Client: How does a small protein grip a mostly helical surface where greasy side chains lie among acids and arginines? That is the problem at this site on dephospho-CoA kinase from the Terrabacteria group, and I have a 93-residue minibinder with three helices.

Target: MYVIGLTGGIASGKSTVSEILRSLGATIIDADAITRELQSPGSEALREIQEAFGDDIILPDGTLDRRKLGRVVFSSERSRHILDSIIHPRVIGRTKEILKELAQSAPGKSPVAVAVVDAPLLLEAGADAVVDEVWVVALPRDQQAERLMKREGYSAEEAFSRIDSQMPLEEKEKRADRVIDNSGTPEETKEQVFTLWRSLERRLSSPSRNSPA

Starting binder: GDDEDRELRRAFRRVNRAAVAVFIELVEVHEALAEDSDDEELKAEYERLDERLQELYEELDEIHDELDDDEEAEELLDDIWDLMIFFAAFSSR

Predicted complex (target, then binder):
């Protein structure tokens, strides 16, 4: 299995690239799914957290008190390790289930299964350390703001606040193995993704063989 | 009033940016320690960053309490929570 970490700033168009990759045969792993599970009353993950951290981290409506748990884990390295021990196996287990389903149903479009970890905060959280390569969807700061204002109803101040709470684009680009420029037309973005995908397929389809020097 | 809330939101945004920057540094030092677990300067740097992150998170929590149900502040705190969860899920072991 080959794992691409797909990231980009808020409103950068990462979902468009993710959909193109899915259509090319990649399996998309939604990194936000675990945070939603942790907020679901009665989930197994939430019960384990309650057992580890106590009943008072559960709100009256049965959801996680994220601020209270945050205070506990930010104040104690031991508490962080406990949280890690609950979260890490669940994410790994879900990934293995997805790959098992792929192996049972996938046509042979690629000799190696390609998974895409679709995560807006991939680089900020250091998750790039566990992927094979990082792809960044790039959109200039002003265009991000325009999209947030138009699509989400943000004021300019709110838009820039959300953009500026993330790693700057220049720094993301330095850490990326590949950059997809989404400032142009959808067709220009699509062609960049196709070019990168074909290059990846060639690299993964190159079997070990003796080449004459 | 509105002017007080605006100043509190500005303070919240500034502290939030600082907290995210410190978290990113902490993650980088954590990854460096995975490669050289006996480096005492990296261990000391981790401890300093961790202490700083605790202070910044406490300050965010205090300002949030004064902002009383501010939607932007809630979203920014959720972003810090998501960073912690993604680190727990995907960081090197």
């Amino acid at each position: 299995m080959y794992v691409i970490g797909l990231t980009g700033g808020i409103a950068s168009g990462k979902s468009t690239v993710s959909e193109i990759l899915r259509s090319l045969g990649a399996t998309i792993i939604d990194a936000d799914a675990i945070t939603r599970e942790l907020q679901s009353p009665g989930s197994e993950a939430l019960r384990e957290i309650q057992e580890a951290f106590g009943d008072d981290i559960i709100l009256p409506d049965g959801t996680l008190d994220r601020r209270k748990l945050g205070r506990v884990v930010f104040s104690s390295e031991r508490s962080r390790h406990i949280l890690d021990s609950i979260i890490h196996p669940r994410v790994i287990g879900r990934t293995k289930e997805i790959l098992k389903e792929l192996a049972q149903s996938a046509p042979g479009k690629s000799p190696v299964a390609v998974a895409v970890v679709d995560a807006p905060l991939l680089l900020e959280a250091g998750a790039d350390a566990v992927v094979d390569e990082v792809w960044v969807v790039a959109l200039p700061r002003d265009q991000q703001a325009e999209r947030l204002m138009k699509r989400e109803g943000y004021s300019a101040e709110e838009a820039f606040s959300r953009i500026d709470s993330q790693m700057p684009l220049e720094e993301k680009e330095k850490r990326a193995d590949r950059v997809i420029d989404n400032s142009g037309t959808p067709e220009e973005t699509k062609e960049q993704v196709f070019t990168l995908w074909r290059s990846l397929e060639r690299r993964l389809s190159s079997p070990s063989r003796n080449s004459p020097a | 009033g509105d002017d007080e809330d605006r100043e509190l939101r500005r303070a919240f945004r500034r502290v939030n940016r600082a907290a995210v920057a410190v978290f990113i540094e902490l993650v980088e030092v954590h990854e460096a320690l995975a490669e050289d677990s006996d480096d005492e300067e990296l261990k000391a740097e981790y401890e300093r960053l961790d202490e700083r992150l605790q202070e910044l998170y406490e300050e965010l929590d205090e300002i949030h309490d004064e902002l009383d149900d501010d939607e932007e502040a809630e979203e920014l705190l959720d972003d810090i929570w998501d960073l912690m969860i993604f680190f727990a899920a995907f960081s090197s072991r």

Consultant: It has to cover the nonpolar patches while leaving nearby charges with partners or water. Every structure and outcome here is computed, not measured. Each mutant is compared with the reference, the best design so far.

Client: What happens with A21R and F86L?

Consultant: The mutant is predicted to bind far better and becomes the reference. On helix 1, A21 has no steady contact, whereas arginine reaches the target's E171 for a salt bridge. On helix 3, F86 rests against target A31, D32 and L121, which the smaller leucine only grazes. The new charge pair is a plausible cause, but the two mutations are not separated.

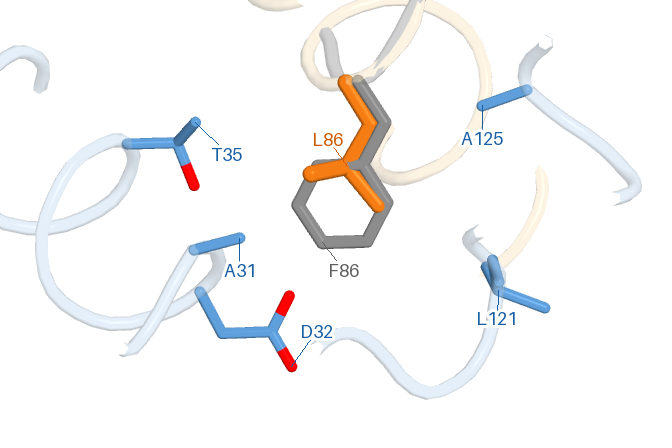
F86L beside target A31, D32, T35, L121 and A125, with the old side chain gray, the new one orange and the target blue. The close-ups each come from a single predicted structure, whose polar contacts are dashed; the discussion ignores those that don't recur across predictions.

Client: And E75Q with W81F?

Consultant: Together they are predicted to strengthen binding, and both are kept. On helix 3, glutamine gives up a salt bridge to target R162 and a hydrogen bond to Y154, simply lying against R162. F81 retains tryptophan's packing on target L64, R66, L69 and G70 but cannot hydrogen-bond to Q39. Losing polar contacts does not explain the gain.

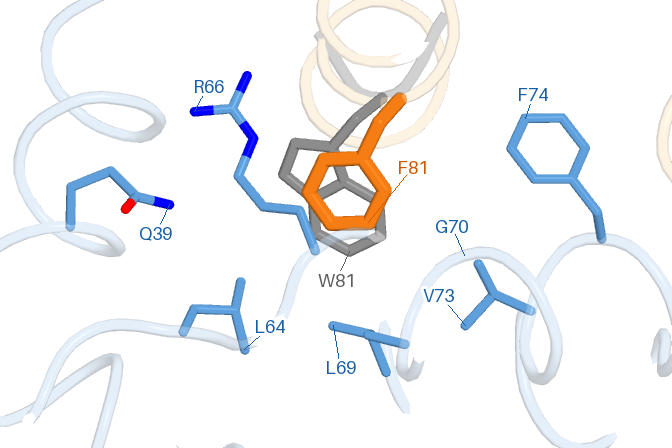
W81F among target Q39, L64, R66, L69, G70, V73 and F74.

Client: What about L53I and L77I?

Consultant: This mutant is predicted to bind worse, so both leucines stay. Position 53 on helix 2 still meets target F74, and 77 on helix 3 still meets R67. The contacts offer no reason, though isoleucine, branching near the backbone, generally suits helices less well.

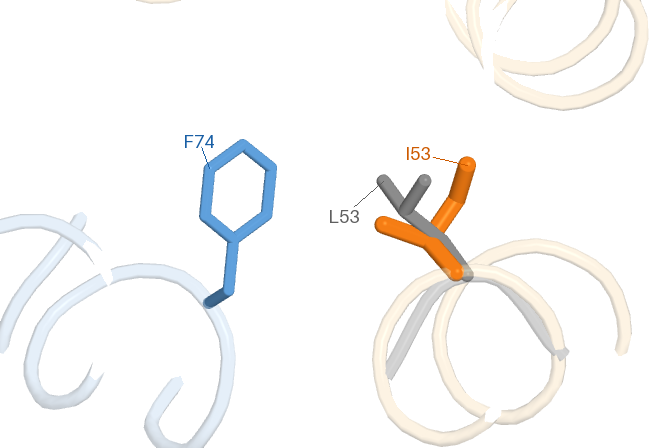
L53I beside target F74.

Client: How do E28D and S37P fare?

Consultant: Predicted binding is about the same, and neither is adopted. The shorter acid on helix 1 keeps its salt bridge to target R175 and no longer crowds the like-charged E171. Position 37, in a binder loop, has no steady contact either way.

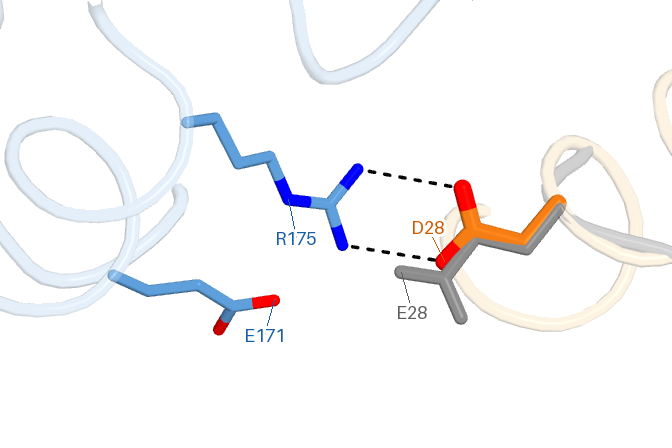
E28D with target E171 and R175.

Client: What does Y46M do?

Consultant: It is predicted to diminish binding sharply and is dropped. This helix 2 tyrosine only brushes target E77 and R80, and methionine brushes just E77. The binder's M84 also shifts from target R80 toward V73 and L83. Such small changes hardly explain the loss; the ring may support the binder's own fold.

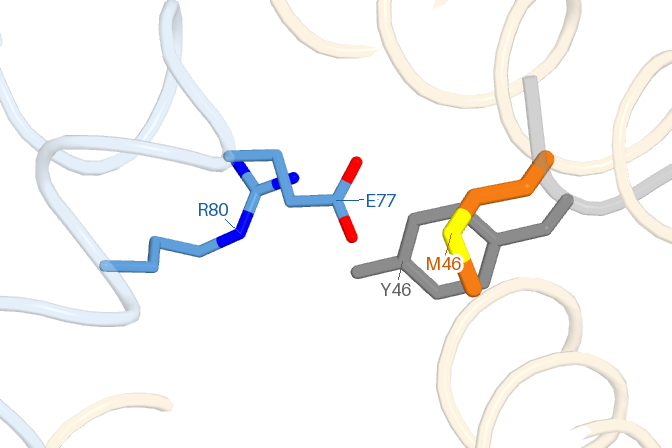
Y46M near target E77 and R80.

Client: And D82G?

Consultant: By the model, it is far less likely to bind, so aspartate stays. D82, on helix 3, lies against target T35 and forms a salt bridge with R66. With glycine, the binder has no reliable placement. Removing those contacts and loosening the helix could both contribute.

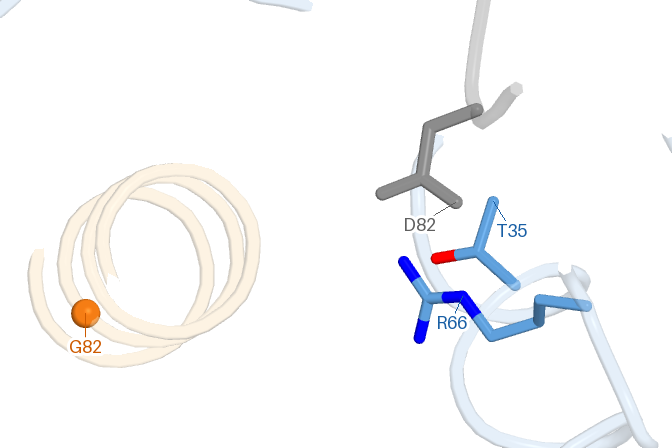
D82G laid onto the reference pose, with target T35 and R66.

Client: What about R13K?

Consultant: Lysine is predicted to weaken binding and is not kept. Both residues, on helix 1, pair with target E157 and touch S161, but the binder's neighboring N16 loses its hydrogen bond to target S165. Arginine's broader charged group may hold this stretch in a better position.

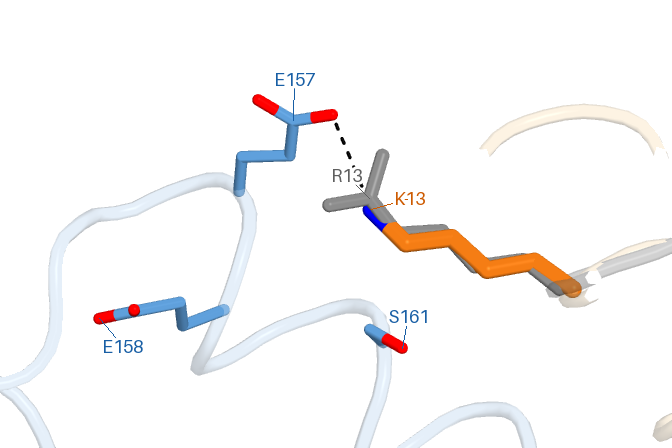
R13K near target E157, E158 and S161.

Client: How does A88L do?

Consultant: It is predicted to boost binding and joins the reference. Late in helix 3, alanine touches target L83 and I87. Leucine spreads across R80, L83 and D84, and its backbone hydrogen-bonds to target H88. The larger side chain probably fills spare room, including along the carbon stems of charged residues.

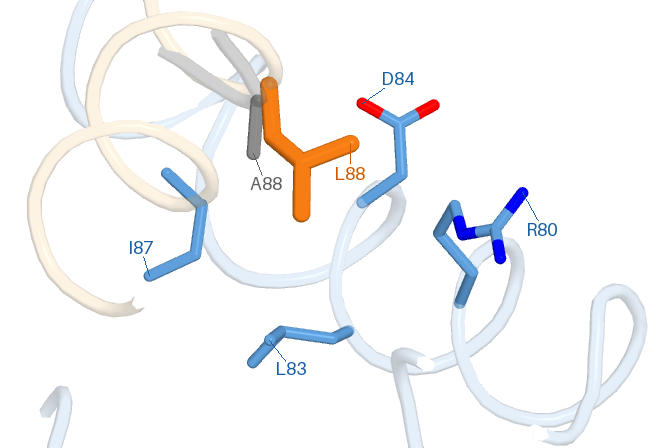
A88L against target R80, L83, D84 and I87.

Client: What of L77F with D82S?

Consultant: The pair is predicted to bind worse and is set aside. F77 leans on target R67, as leucine does. Serine trades the salt bridge with target R66 for a hydrogen bond and loses T35. That fits the glycine result in suggesting that an acid suits 82, although F77 may share responsibility.

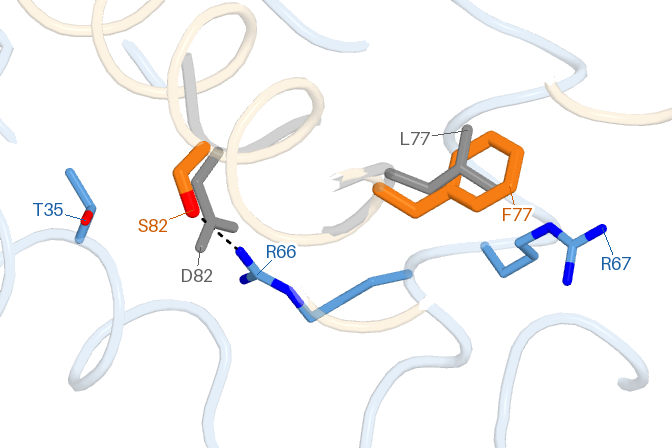
D82S and L77F with target T35, R66 and R67.

Client: And N16H with L76F?

Consultant: The model sees little difference in binding, so the reference stands. Histidine on helix 1 loses asparagine's hydrogen bond to target S165. On helix 3, phenylalanine settles against target R162, which leucine only skims. The effects may cancel, or both may be small.

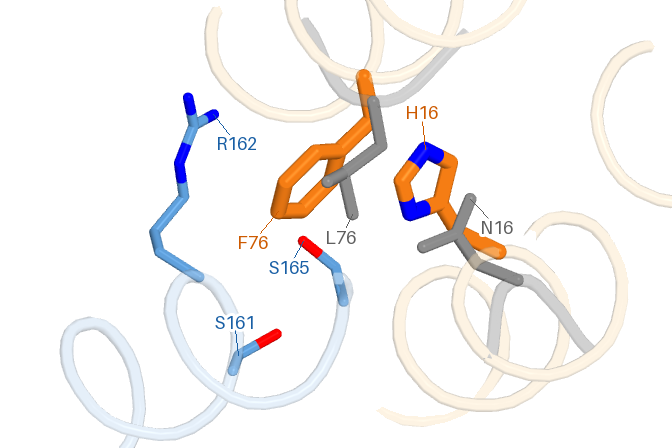
L76F and N16H near target S161, R162 and S165.

Client: What happens with L83I and R93T?

Consultant: They are predicted to weaken binding severely, and neither is kept. The binder's L83, on helix 3, nestles against target L121, E124 and A125. Its terminal R93 makes a salt bridge to target D84 and a hydrogen bond to H88. The mutant has no dependable pose. Isoleucine may fit poorly, threonine lacks arginine's charge and reach, and either could be responsible.

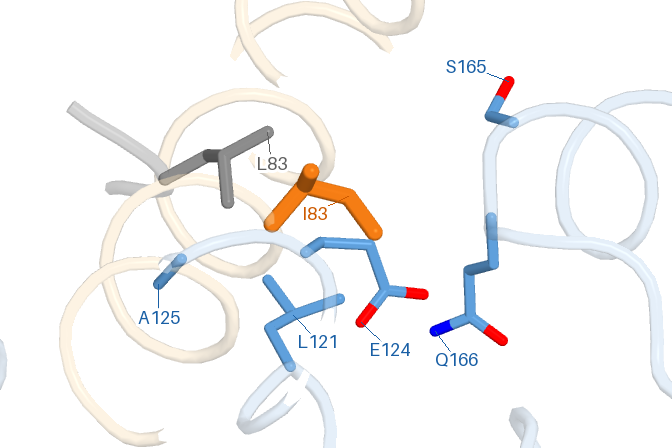
L83I laid onto the reference pose, with target L121, E124, A125, S165 and Q166.

Client: How about V27A and F81A?

Consultant: This mutant is much less likely to bind, by the model, and is discarded. V27 on helix 1 only grazes target E124, A125 and G126, while F81 covers L64, R66, L69 and G70. With both alanines, no convincing complex emerges. Stripping away the ring seems the likelier cause, but it is not isolated.

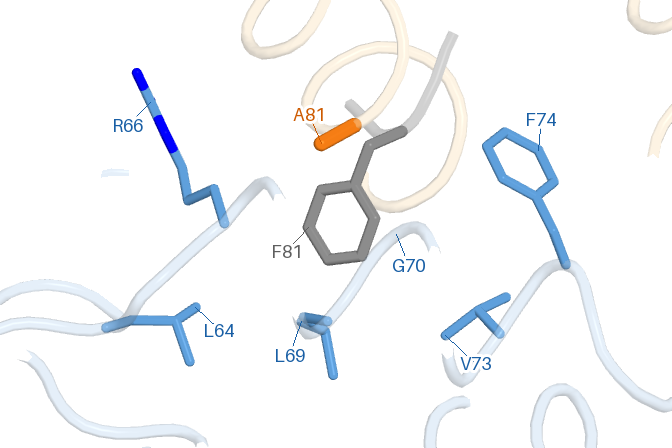
F81A with target L64, R66, L69, G70, V73 and F74.

Client: What does H64Y change?

Consultant: Predicted binding hardly moves, so histidine stays. On helix 2, tyrosine still lies against target R67 but loses the hydrogen bond, suggesting that this bond is dispensable.

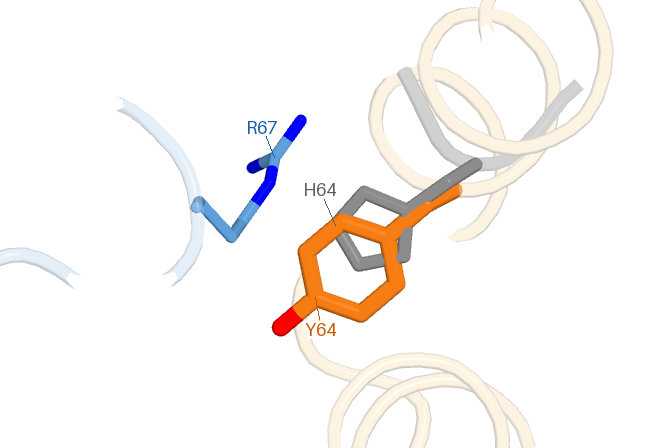
H64Y beside target R67.

Client: And D5A?

Consultant: It leaves predicted binding essentially unchanged and is not adopted. Neither residue, early in helix 1, makes steady contact with the target.

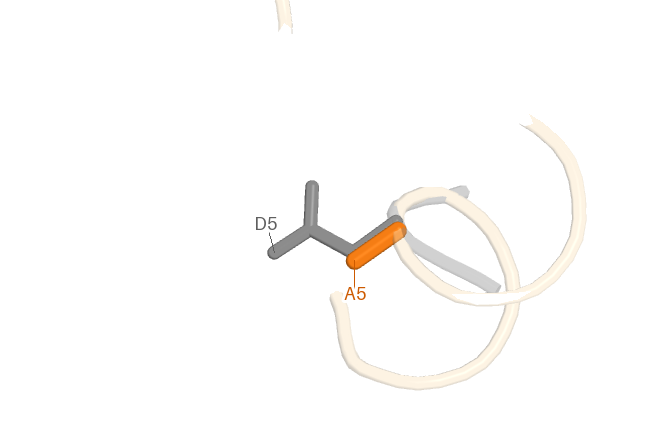
D5A, with no target residue close enough to draw.

Client: What about reverting with Q75E?

Consultant: The mutant is predicted to bind about as well, and glutamine remains. Glutamate restores the salt bridge to target R162 and the hydrogen bond to Y154. Exposed polar contacts may barely repay the cost of shedding water.

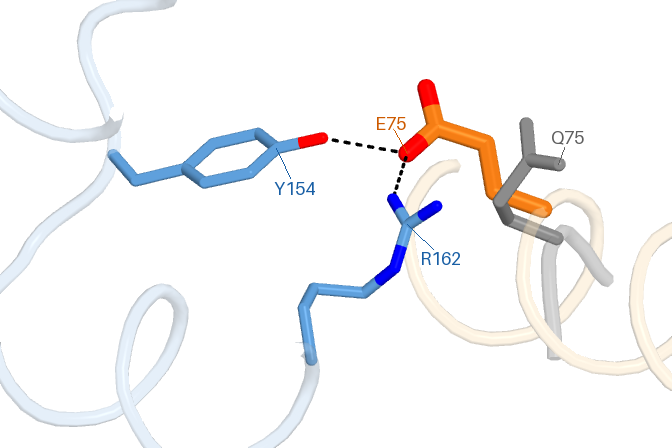
Q75E with target Y154 and R162.

Client: And the other reversion, F81W?

Consultant: Binding is predicted to be similar, so phenylalanine stays. Tryptophan covers the same patch and regains the hydrogen bond to target Q39, while the binder's D82 loses its bridge to R66. Either ring seems to serve. Since neither reversion matters much alone here, the earlier joint gain cannot be assigned to one mutation.

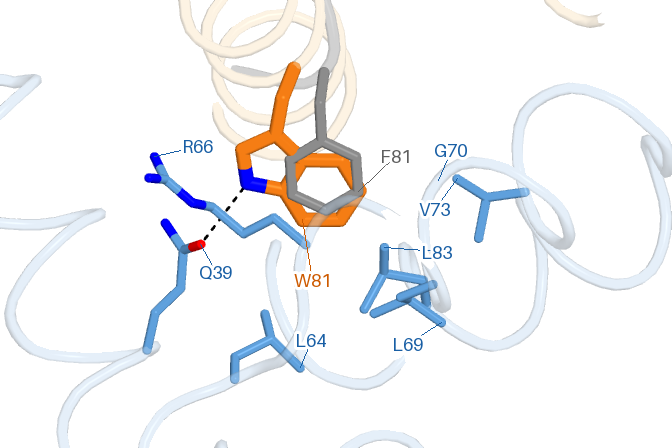
F81W among target Q39, L64, R66, L69, G70, V73 and L83.

Client: What do I80L and L86F give?

Consultant: They make no clear difference to predicted binding and are not carried forward. On helix 3, L80 sits more firmly on target F74 than isoleucine does. F86 adds target A31 and D32 to leucine's T35 and L121. This hints that R21 drove the first gain, though the accompanying mutation leaves doubt.

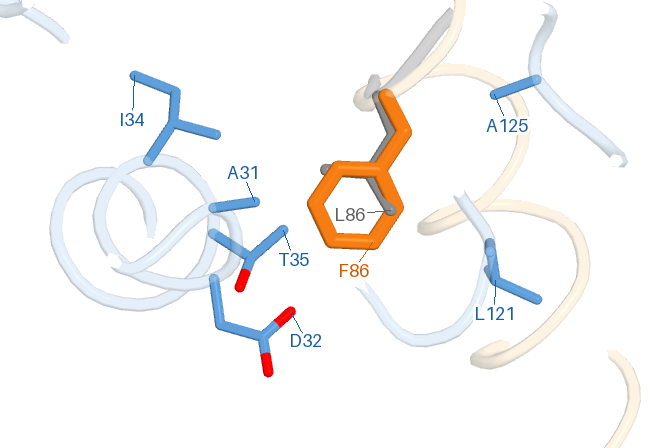
L86F among target A31, D32, I34, T35, L121 and A125.

Client: And I24L with F90L?

Consultant: These are predicted to diminish binding, so the reference holds. Position 24 on helix 1 keeps target E124 and M167. Near the end of helix 3, L90 keeps target A127 but loses A31 and V91. The smaller side chain may underfill that hollow, though I24L could contribute.

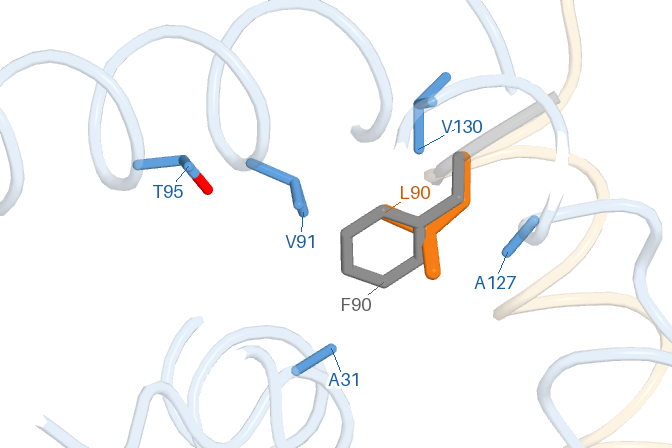
F90L with target A31, V91, T95, A127 and V130.

Client: Which design comes out best overall?

Consultant: The one carrying A21R, E75Q, W81F, F86L and A88L, which is predicted to bind far better than the start, with a confidently modelled interface.

Final binder: GDDEDRELRRAFRRVNRAAVRVFIELVEVHEALAEDSDDEELKAEYERLDERLQELYEELDEIHDELDDDEEAEQLLDDIFDLMILFLAFSSR

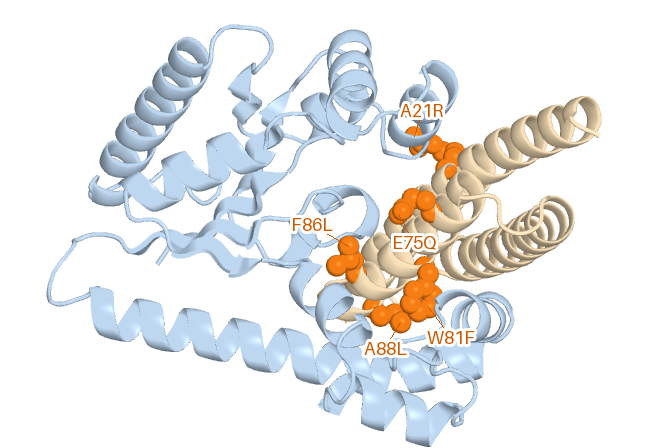
The final complex, with the target pale blue, the binder pale orange and side chains that differ from the start as orange spheres.

Client: So what does this target want from a binder?

Consultant: The predictions favor a nonpolar face on helix 3, bordered by complementary charges. That means an aromatic ring at binder position 81 over target L64 and L69, and leucine at 88 against target R80, L83 and D84. The binder's L83 and F90 are worth keeping, though their evidence comes from paired mutations.

Around that face, they favor an acid at binder position 82 for target R66 and arginine at 13 for E157. Arginines at 21 and 93, facing target E171 and D84, also look useful, with less certainty. Tyrosine belongs at 46, despite its light contact.

Binder positions 5, 64 and 75 tolerate the alternatives tried, as apparently do 28 and 86. The predictions argue against glycine at 82, methionine at 46 and lysine at 13 and, more tentatively, against shrinking the rings at 81 and 90 or replacing helical leucines with isoleucine.